The target is a phage head-tail adapter protein from Hyphomicrobiales.

Target sequence: MTARVFAPLPRILTRTFRETAPAVWLRHRDDGSTASDELVVRFHQATEEVDADGFVQQSGKPTAVCAKADALRLEPSRASGKAEAIFRNDGRDELIIDGRSYDVESCSHDGYGLLTLKLIG

Starting minibinder sequence: HNPMTKEELKEIKKLIKEFFKEAKELYEKDMLPEEAIERALFDFINKANAKGLLKYRREEIEMLMKEGENQ

The two are predicted to dock like this:
């Protein structure tokens, strides 16, 4: 199989299989109820780096990538809004990954069906 | 690691075929190759996990998918 569309397949396979984690998407609803569902994410923890002053710093926020279709299958009511609003940034949407709870800071869409979440945790 | 049974292997090969079909279709809709592959791979992972097919055999399945690239 030598089709050019699959030239990056070995890299993407290795990356995705290495970085995929099960997450629990916990949603607090306006009526006080909660919903939780499993969601597959590609998760990057914040990386520790040494800054110019020699202090250990995190290089950025943790991020999670998921499929837009997965999120809408789990929460169909959010299909009516912008893709960037599928995950709320007001503390009512949480991801539990490896036993830690993260709030969503922002949600971006690549235009092709993947959502990238910047997390607070 | 337990080796895959014949039935598990058949199911995985079916899911791999679906992955390649989906990634190609996404690419034909003008998606970048890396994005098309990753999007289709999320669907594959979801389906395989739901059937318990990925636990403790990710490397084996990764190799099967890499071999399927050479169609």
């Amino acid at each position: 199989m030598t089709a050019r569309v699959f030239a990056p397949l070995p890299r993407i396979l290795t990356r995705t299989f290495r970085e995929t984690a099960p997450a629990v998407w916990l949603r607090h609803r306006d009526d006080g109820s909660t919903a939780s569902d499993e969601l597959v994410v590609r998760f990057h923890q914040a990386t520790e780096e040494v800054d110019a002053d020699g202090f250990v710093q995190q290089s950025g926020k943790p991020t999670a990538v998921c499929a837009k279709a997965d999120a809408l299958r789990l929460e169909p009511s959010r299909a009516s809004g912008k893709a960037e609003a599928i995950f709320r940034n007001d503390g009512r949407d949480e991801l539990i990954i490896d036993g830690r709870s993260y709030d969503v800071e922002s949600c971006s869409h690549d235009g092709y069906g993947l959502l990238t979440l910047k997390l607070i945790g | 690691h337990n080796p895959m049974t014949k039935e598990e292997l058949k199911e995985i090969k079916k899911l791999i075929k679906e992955f390649f079909k989906e990634a190609k279709e996404l690419y034909e809709k003008d998606m970048l190759p890396e994005e098309a592959i990753e999007r289709a791979l999320f669907d594959f992972i979801n389906k395989a996990n739901a059937k318990g097919l990925l636990k403790y055999r990710r490397e084996e399945i990764e190799m099967l998918m890499k071999e399927g690239e050479n169609q």

Every structure and outcome here comes from computational prediction, and none has been measured in an experiment.

In round 1, E38Y is predicted to be a large setback. In the starting design, our parent, Glu38 on helix 2 forms salt bridges with the target's Arg15 and Arg42 and rests against target Leu114. With tyrosine there, the binder has no reliable placement on the target. A carboxylate suits a site flanked by arginines, so losing the negative charge is a plausible cause. We keep Glu38.

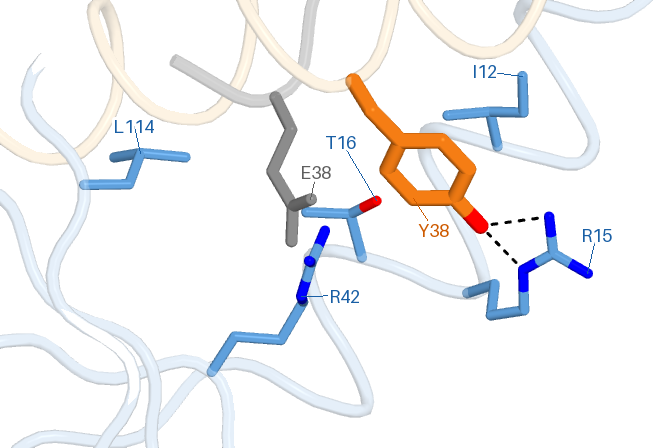
E38Y is shown near target Arg15, Arg42 and Leu114, with the old side chain gray, the new one orange and target residues blue. The close-ups each come from a single predicted structure, whose polar contacts are dashed; the text follows the consensus of the predictions, so the two can differ.

Round 2 makes E35K/I45L, after which the binder is expected to bind tighter. Both positions lie on helix 2. Binder Glu35 has no lasting partner, whereas Lys35 forms a salt bridge with target Asp110. Binder Ile45 only grazes the target, while Leu45 settles against target Phe17, Thr20 and Val40, perhaps because leucine branches farther from the backbone.

Nearby, binder Asn46 gains a hydrogen bond to the backbone of target Val40, and binder Asn49 gains one to the target's own Glu38. In exchange, the binder's Leu41 leaves target Phe17, and its Glu62 stops hydrogen bonding to target Thr14. We cannot divide the credit between the substitutions, and both pass into the new parent.

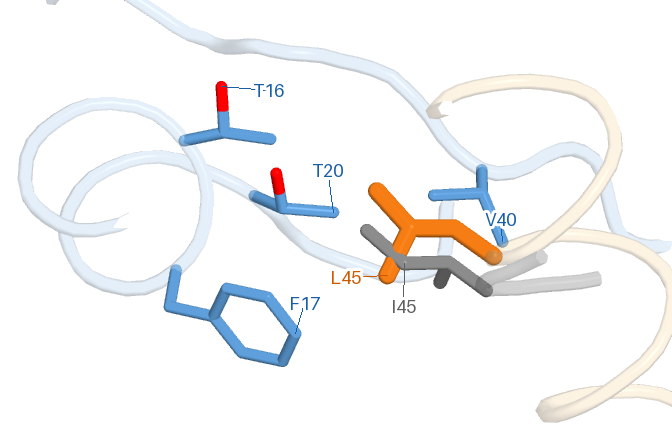
I45L is shown with target Thr16, Phe17, Thr20 and Val40.

Round 3 tries L45Y: a far worse binder, by prediction. The parent's Leu45 fits against target Phe17, Thr20 and Val40, but the tyrosine variant yields no dependable complex. A rigid ring with a hydroxyl is probably too large or too polar for this mostly hydrophobic patch. Leucine stays.

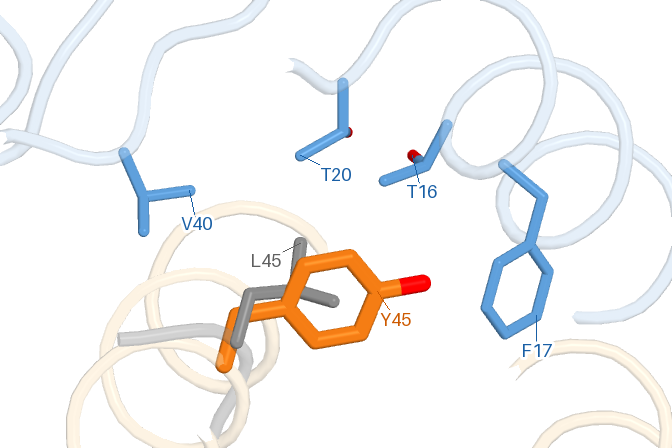
L45Y is shown among target Thr16, Phe17, Thr20 and Val40.

In round 4, N46D is likely a wash. On helix 2, binder Asn46 hydrogen bonds to target Asp70 and the backbone of target Val40. Aspartate gives up those bonds and brings a negative charge close to Asp70, but it also forms a salt bridge with target Arg73. The gain and the costs may cancel, and the parent keeps asparagine.

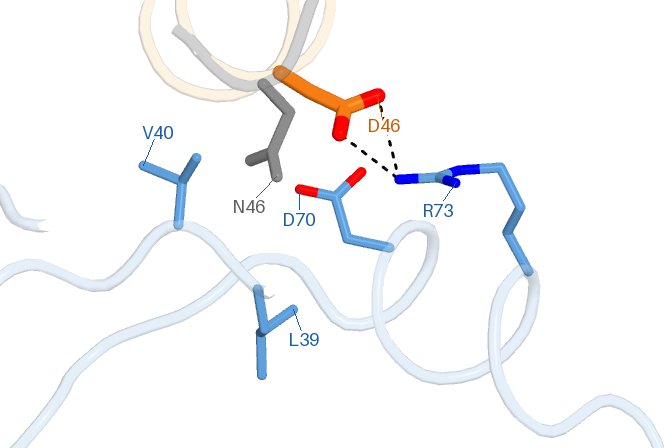
N46D is shown with target Val40, Asp70 and Arg73.

After R58D in round 5, the binder is predicted to bind more loosely. Its Arg58, on helix 3, lies against target Phe17 and hydrogen bonds to the target backbone at Phe17 and Thr20. Aspartate still touches Phe17, but it is short and cannot donate hydrogen bonds to backbone carbonyls. That probably explains the decline, although other contacts along helix 3 also shift. Arg58 is retained.

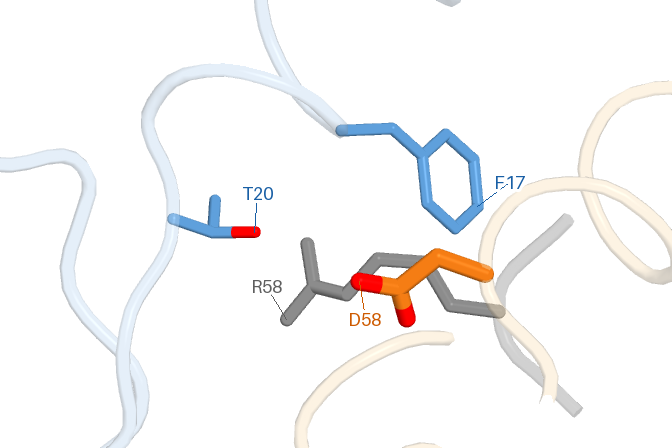
R58D is shown beside target Phe17 and Thr20.

Round 6 tests L45Y/E69Q: a much weaker predicted binder. In the parent, Leu45 meets the patch around target Phe17, and Glu69 on helix 3 leans on target Leu9 and Pro10. The variant cannot be positioned with any certainty. Since L45Y alone does similar damage, we learn little about Gln69, and neither substitution is kept.

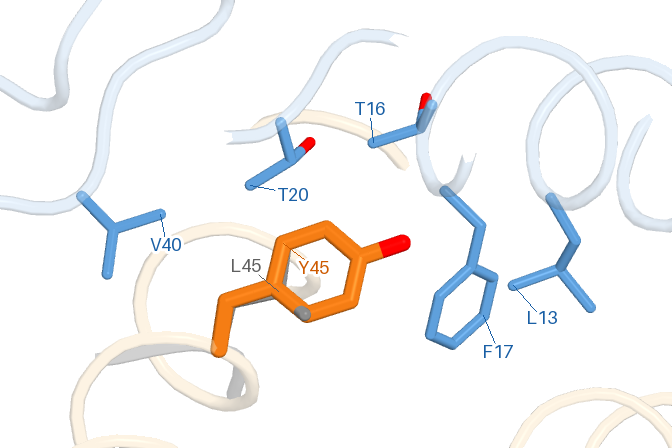
L45Y, from L45Y/E69Q, is shown with target Leu13, Phe17, Thr20 and Val40.

In round 7, E62V is likely a setback. Binder Glu62 on helix 3 touches target Phe17, and so does valine. One helical turn away, however, binder Lys66 loses its contact with target Leu13 and its hydrogen bond to target Thr14, while binder Glu69 trades target Pro10 for Thr2. The cost may be indirect, since the contact at position 62 does not account for it. The parent stands.

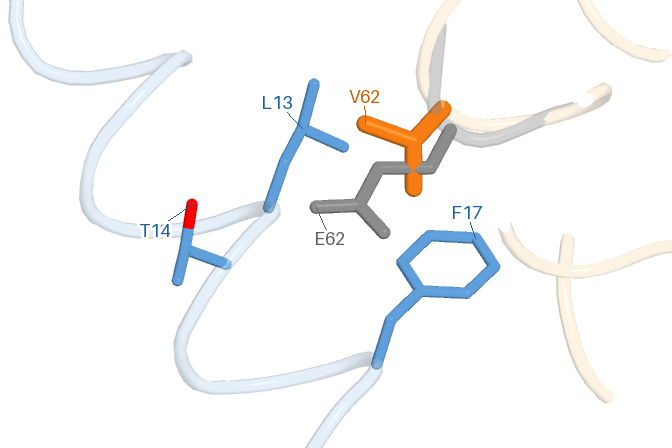
E62V is shown near target Leu13, Thr14 and Phe17.

After A36L/M65R in round 8, the binder is expected to bind far more loosely. Its Ala36 on helix 2 has no consistent contact with the target, while its Met65 on helix 3 covers target Leu13 and Phe17. No trustworthy bound arrangement emerges for the variant. Arginine may force a charge onto a hydrophobic surface, or leucine may crowd the binder's own fold. We cannot separate these possibilities, and both substitutions are dropped.

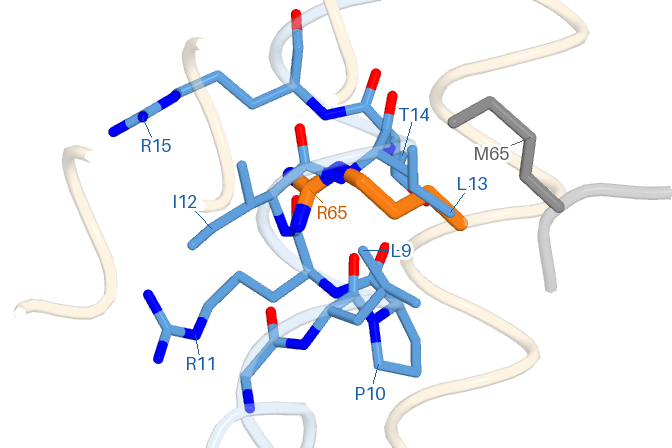
M65R is laid onto the parent's pose, beside the target stretch from Pro8 to Arg15.

Round 9 brings L32A: essentially no change in predicted binding. Binder position 32 sits in the loop before helix 2, where neither leucine nor alanine steadily engages the target. Elsewhere, binder Phe42 loses touch with target Ala67 at no evident cost. The bulk of leucine seems dispensable, but alanine offers no advantage and is not adopted.

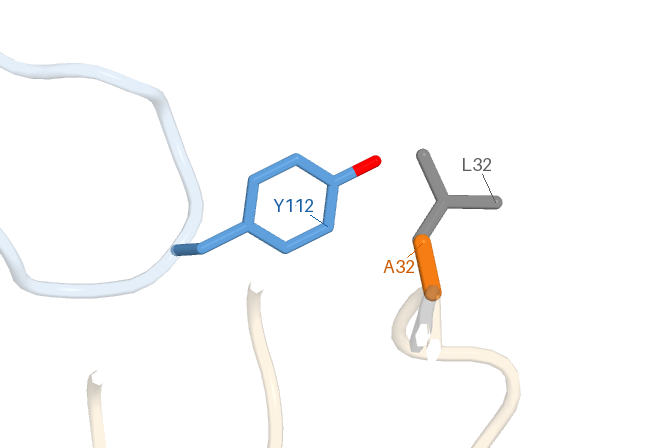
L32A is shown with target Tyr112.

In round 10, N46T/E62S is predicted to be a setback. Threonine at binder position 46 still touches target Asp70, but lacks asparagine's hydrogen bonds to that residue and to the target backbone at Val40. Serine at binder position 62 preserves the contact with target Phe17. It is tempting to blame the missing bonds, yet N46D also loses them without a net penalty, and either substitution could be responsible here. Neither carries forward.

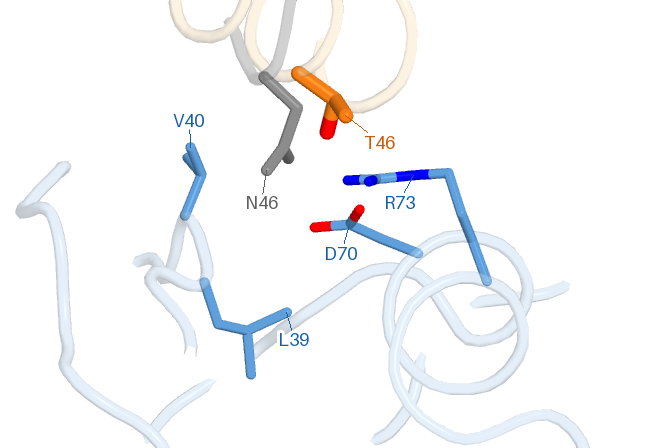
N46T is shown near target Val40, Asp70 and Arg73.

After E38G in round 11, the computed binding is far weaker. Glycine removes the binder side chain that pairs with target Arg15 and Arg42, and no convincing complex remains. Glycine may also destabilize helix 2. Still, a large neutral residue and a tiny one now both fare badly here, which points to the carboxylate as the feature that matters. Glu38 stays.

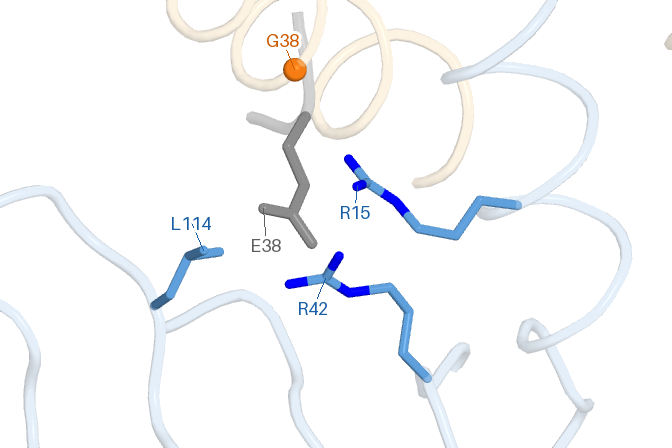
E38G is shown with target Arg15, Arg42 and Leu114.

Round 12 tries L32E: a better binder, according to the prediction. Like the leucine it replaces, glutamate in this binder loop makes no persistent contact with the target, so the contacts do not explain the gain. Because alanine makes little difference, we might suspect a benefit from the added charge or polarity, beyond simply removing leucine. Glu32 joins Lys35 and Leu45 in the parent.

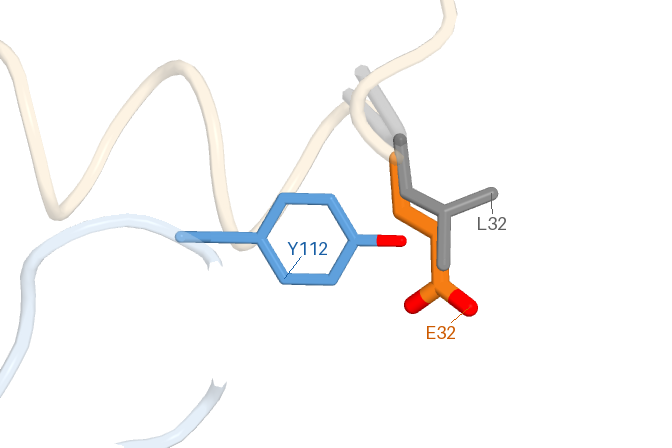
L32E is shown with target Tyr112.

In round 13, F20I/N49Y is likely a major setback. Binder Phe20 on helix 1 nestles against target Phe6 and Leu9, while binder Asn49 on helix 2 hydrogen bonds to target Glu38 and touches target Val40. With both replaced, the binder's position becomes uncertain. Lost aromatic packing and a bulky ring at a small polar site are both reasonable suspects, and neither is tested alone. The parent is unchanged.

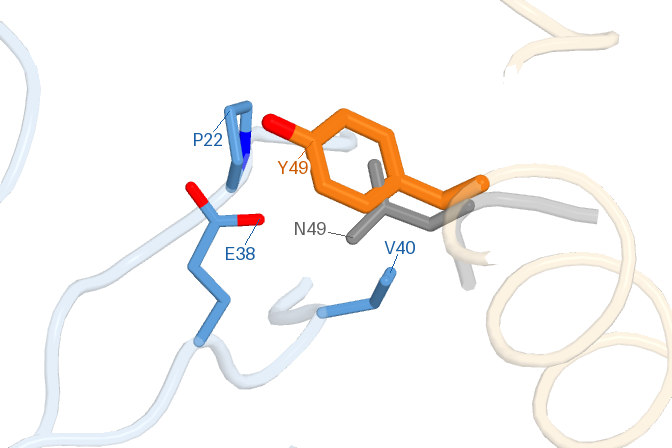
N49Y is shown beside target Pro22, Glu38 and Val40.

After I61L in round 14, the binder is expected to bind about as before. Either isomer at this helix 3 position lies against target Phe17, which suggests some tolerance in hydrophobic shape. Binder Arg58 loses a hydrogen bond to target Thr20, and binder Glu69 slips off target Pro10, with little net effect. We keep Ile61.

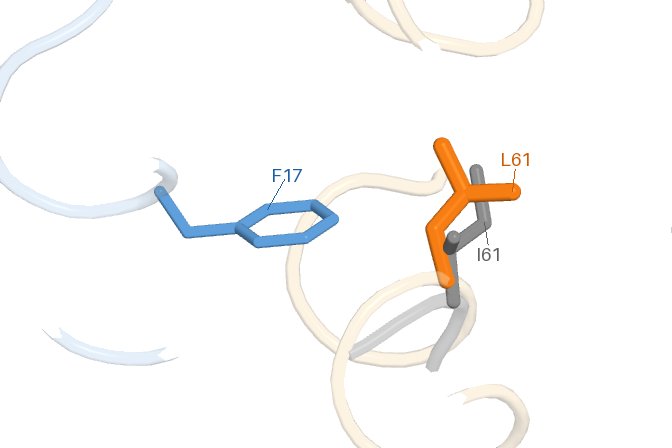
I61L is shown next to target Phe17.

Round 15 tests E62S alone: a worse binder in the prediction. Serine, like glutamate, touches target Phe17 from helix 3, so the contacts offer no explanation. Valine and serine both fall short, hinting that glutamate's charge or length is useful. E62S could therefore account for the decline in round 10, leaving the effect of N46T unresolved. The parent retains Glu62.

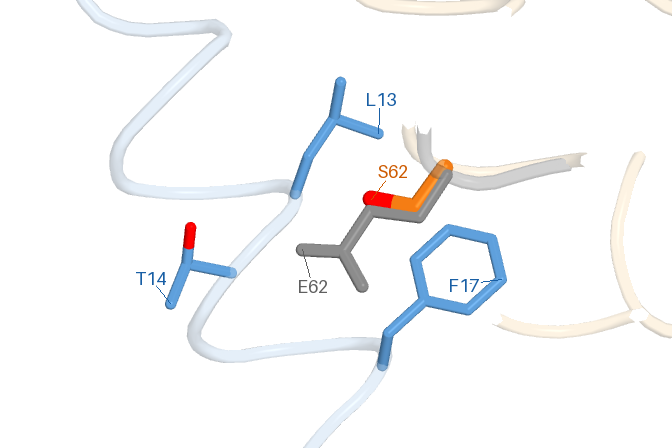
E62S is shown with target Leu13, Thr14 and Phe17.

In round 16, R39L is likely an improvement. The parent's Arg39 on helix 2 only brushes target Ala67, Ala69, Tyr112, Gly113 and Leu114. Leucine makes steady contact with Gly113 and Leu114. This part of the target is largely nonpolar, so a compact hydrophobic side chain plausibly suits it better than a long, charged one. The substitution is kept.

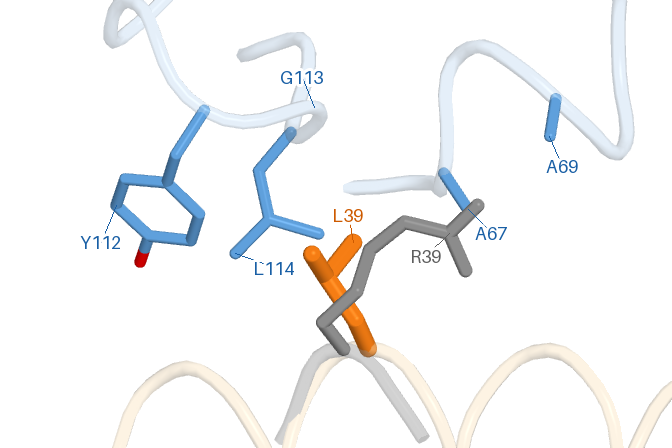
R39L is shown among target Ala67, Ala69, Tyr112, Gly113 and Leu114.

The best design overall carries L32E/E35K/R39L/I45L. Its interface is modelled with confidence, and it is predicted to bind far better than the start.

Final sequence: HNPMTKEELKEIKKLIKEFFKEAKELYEKDMEPEKAIELALFDFLNKANAKGLLKYRREEIEMLMKEGENQ

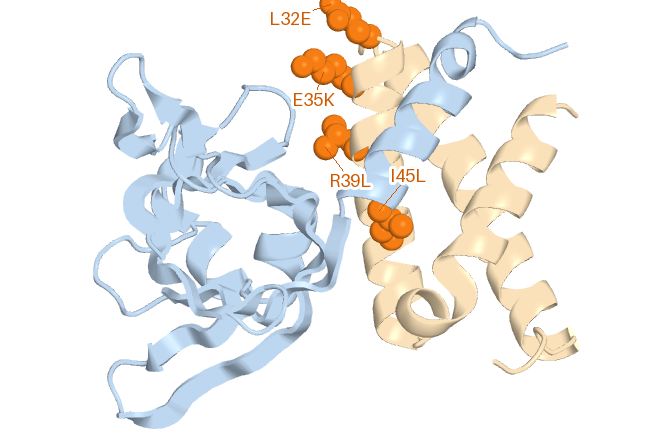
The whole final complex is shown with the target pale blue, the binder pale orange and the side chains that differ from the start as orange spheres.

What does this target want from a binder? The predictions favor a broad hydrophobic face supported by well-placed polar groups. The binder's Phe19, Phe20 and Ile37 cover the region around target Phe6 and Leu9, and its Phe42 meets the target strands around Val65 and Leu114, although none of these is varied alone. The comparisons favor leucine at binder position 39, against target Gly113 and Leu114, and at position 45, against target Phe17, Thr20 and Val40. Binder Met65 and either isoleucine or leucine at position 61 add to the packing around target Phe17.

Among the binder's polar residues, the predictions favor Glu38 facing target Arg15 and Arg42, and Arg58 reaching the target backbone. Binder position 46 accepts asparagine or aspartate, and glutamate is preferred at 32 and 62 for reasons the contacts leave open. The value of binder Lys35 is uncertain: it arrives together with Leu45, and in the final complex it rests on target Tyr112 without its earlier salt bridge.

The predictions argue against removing the charge at binder position 38, reversing it at 58, placing tyrosine at 45, or shortening Glu62 to valine or serine. They also disfavor A36L/M65R and F20I/N49Y as pairs, without telling us which member of each does the harm.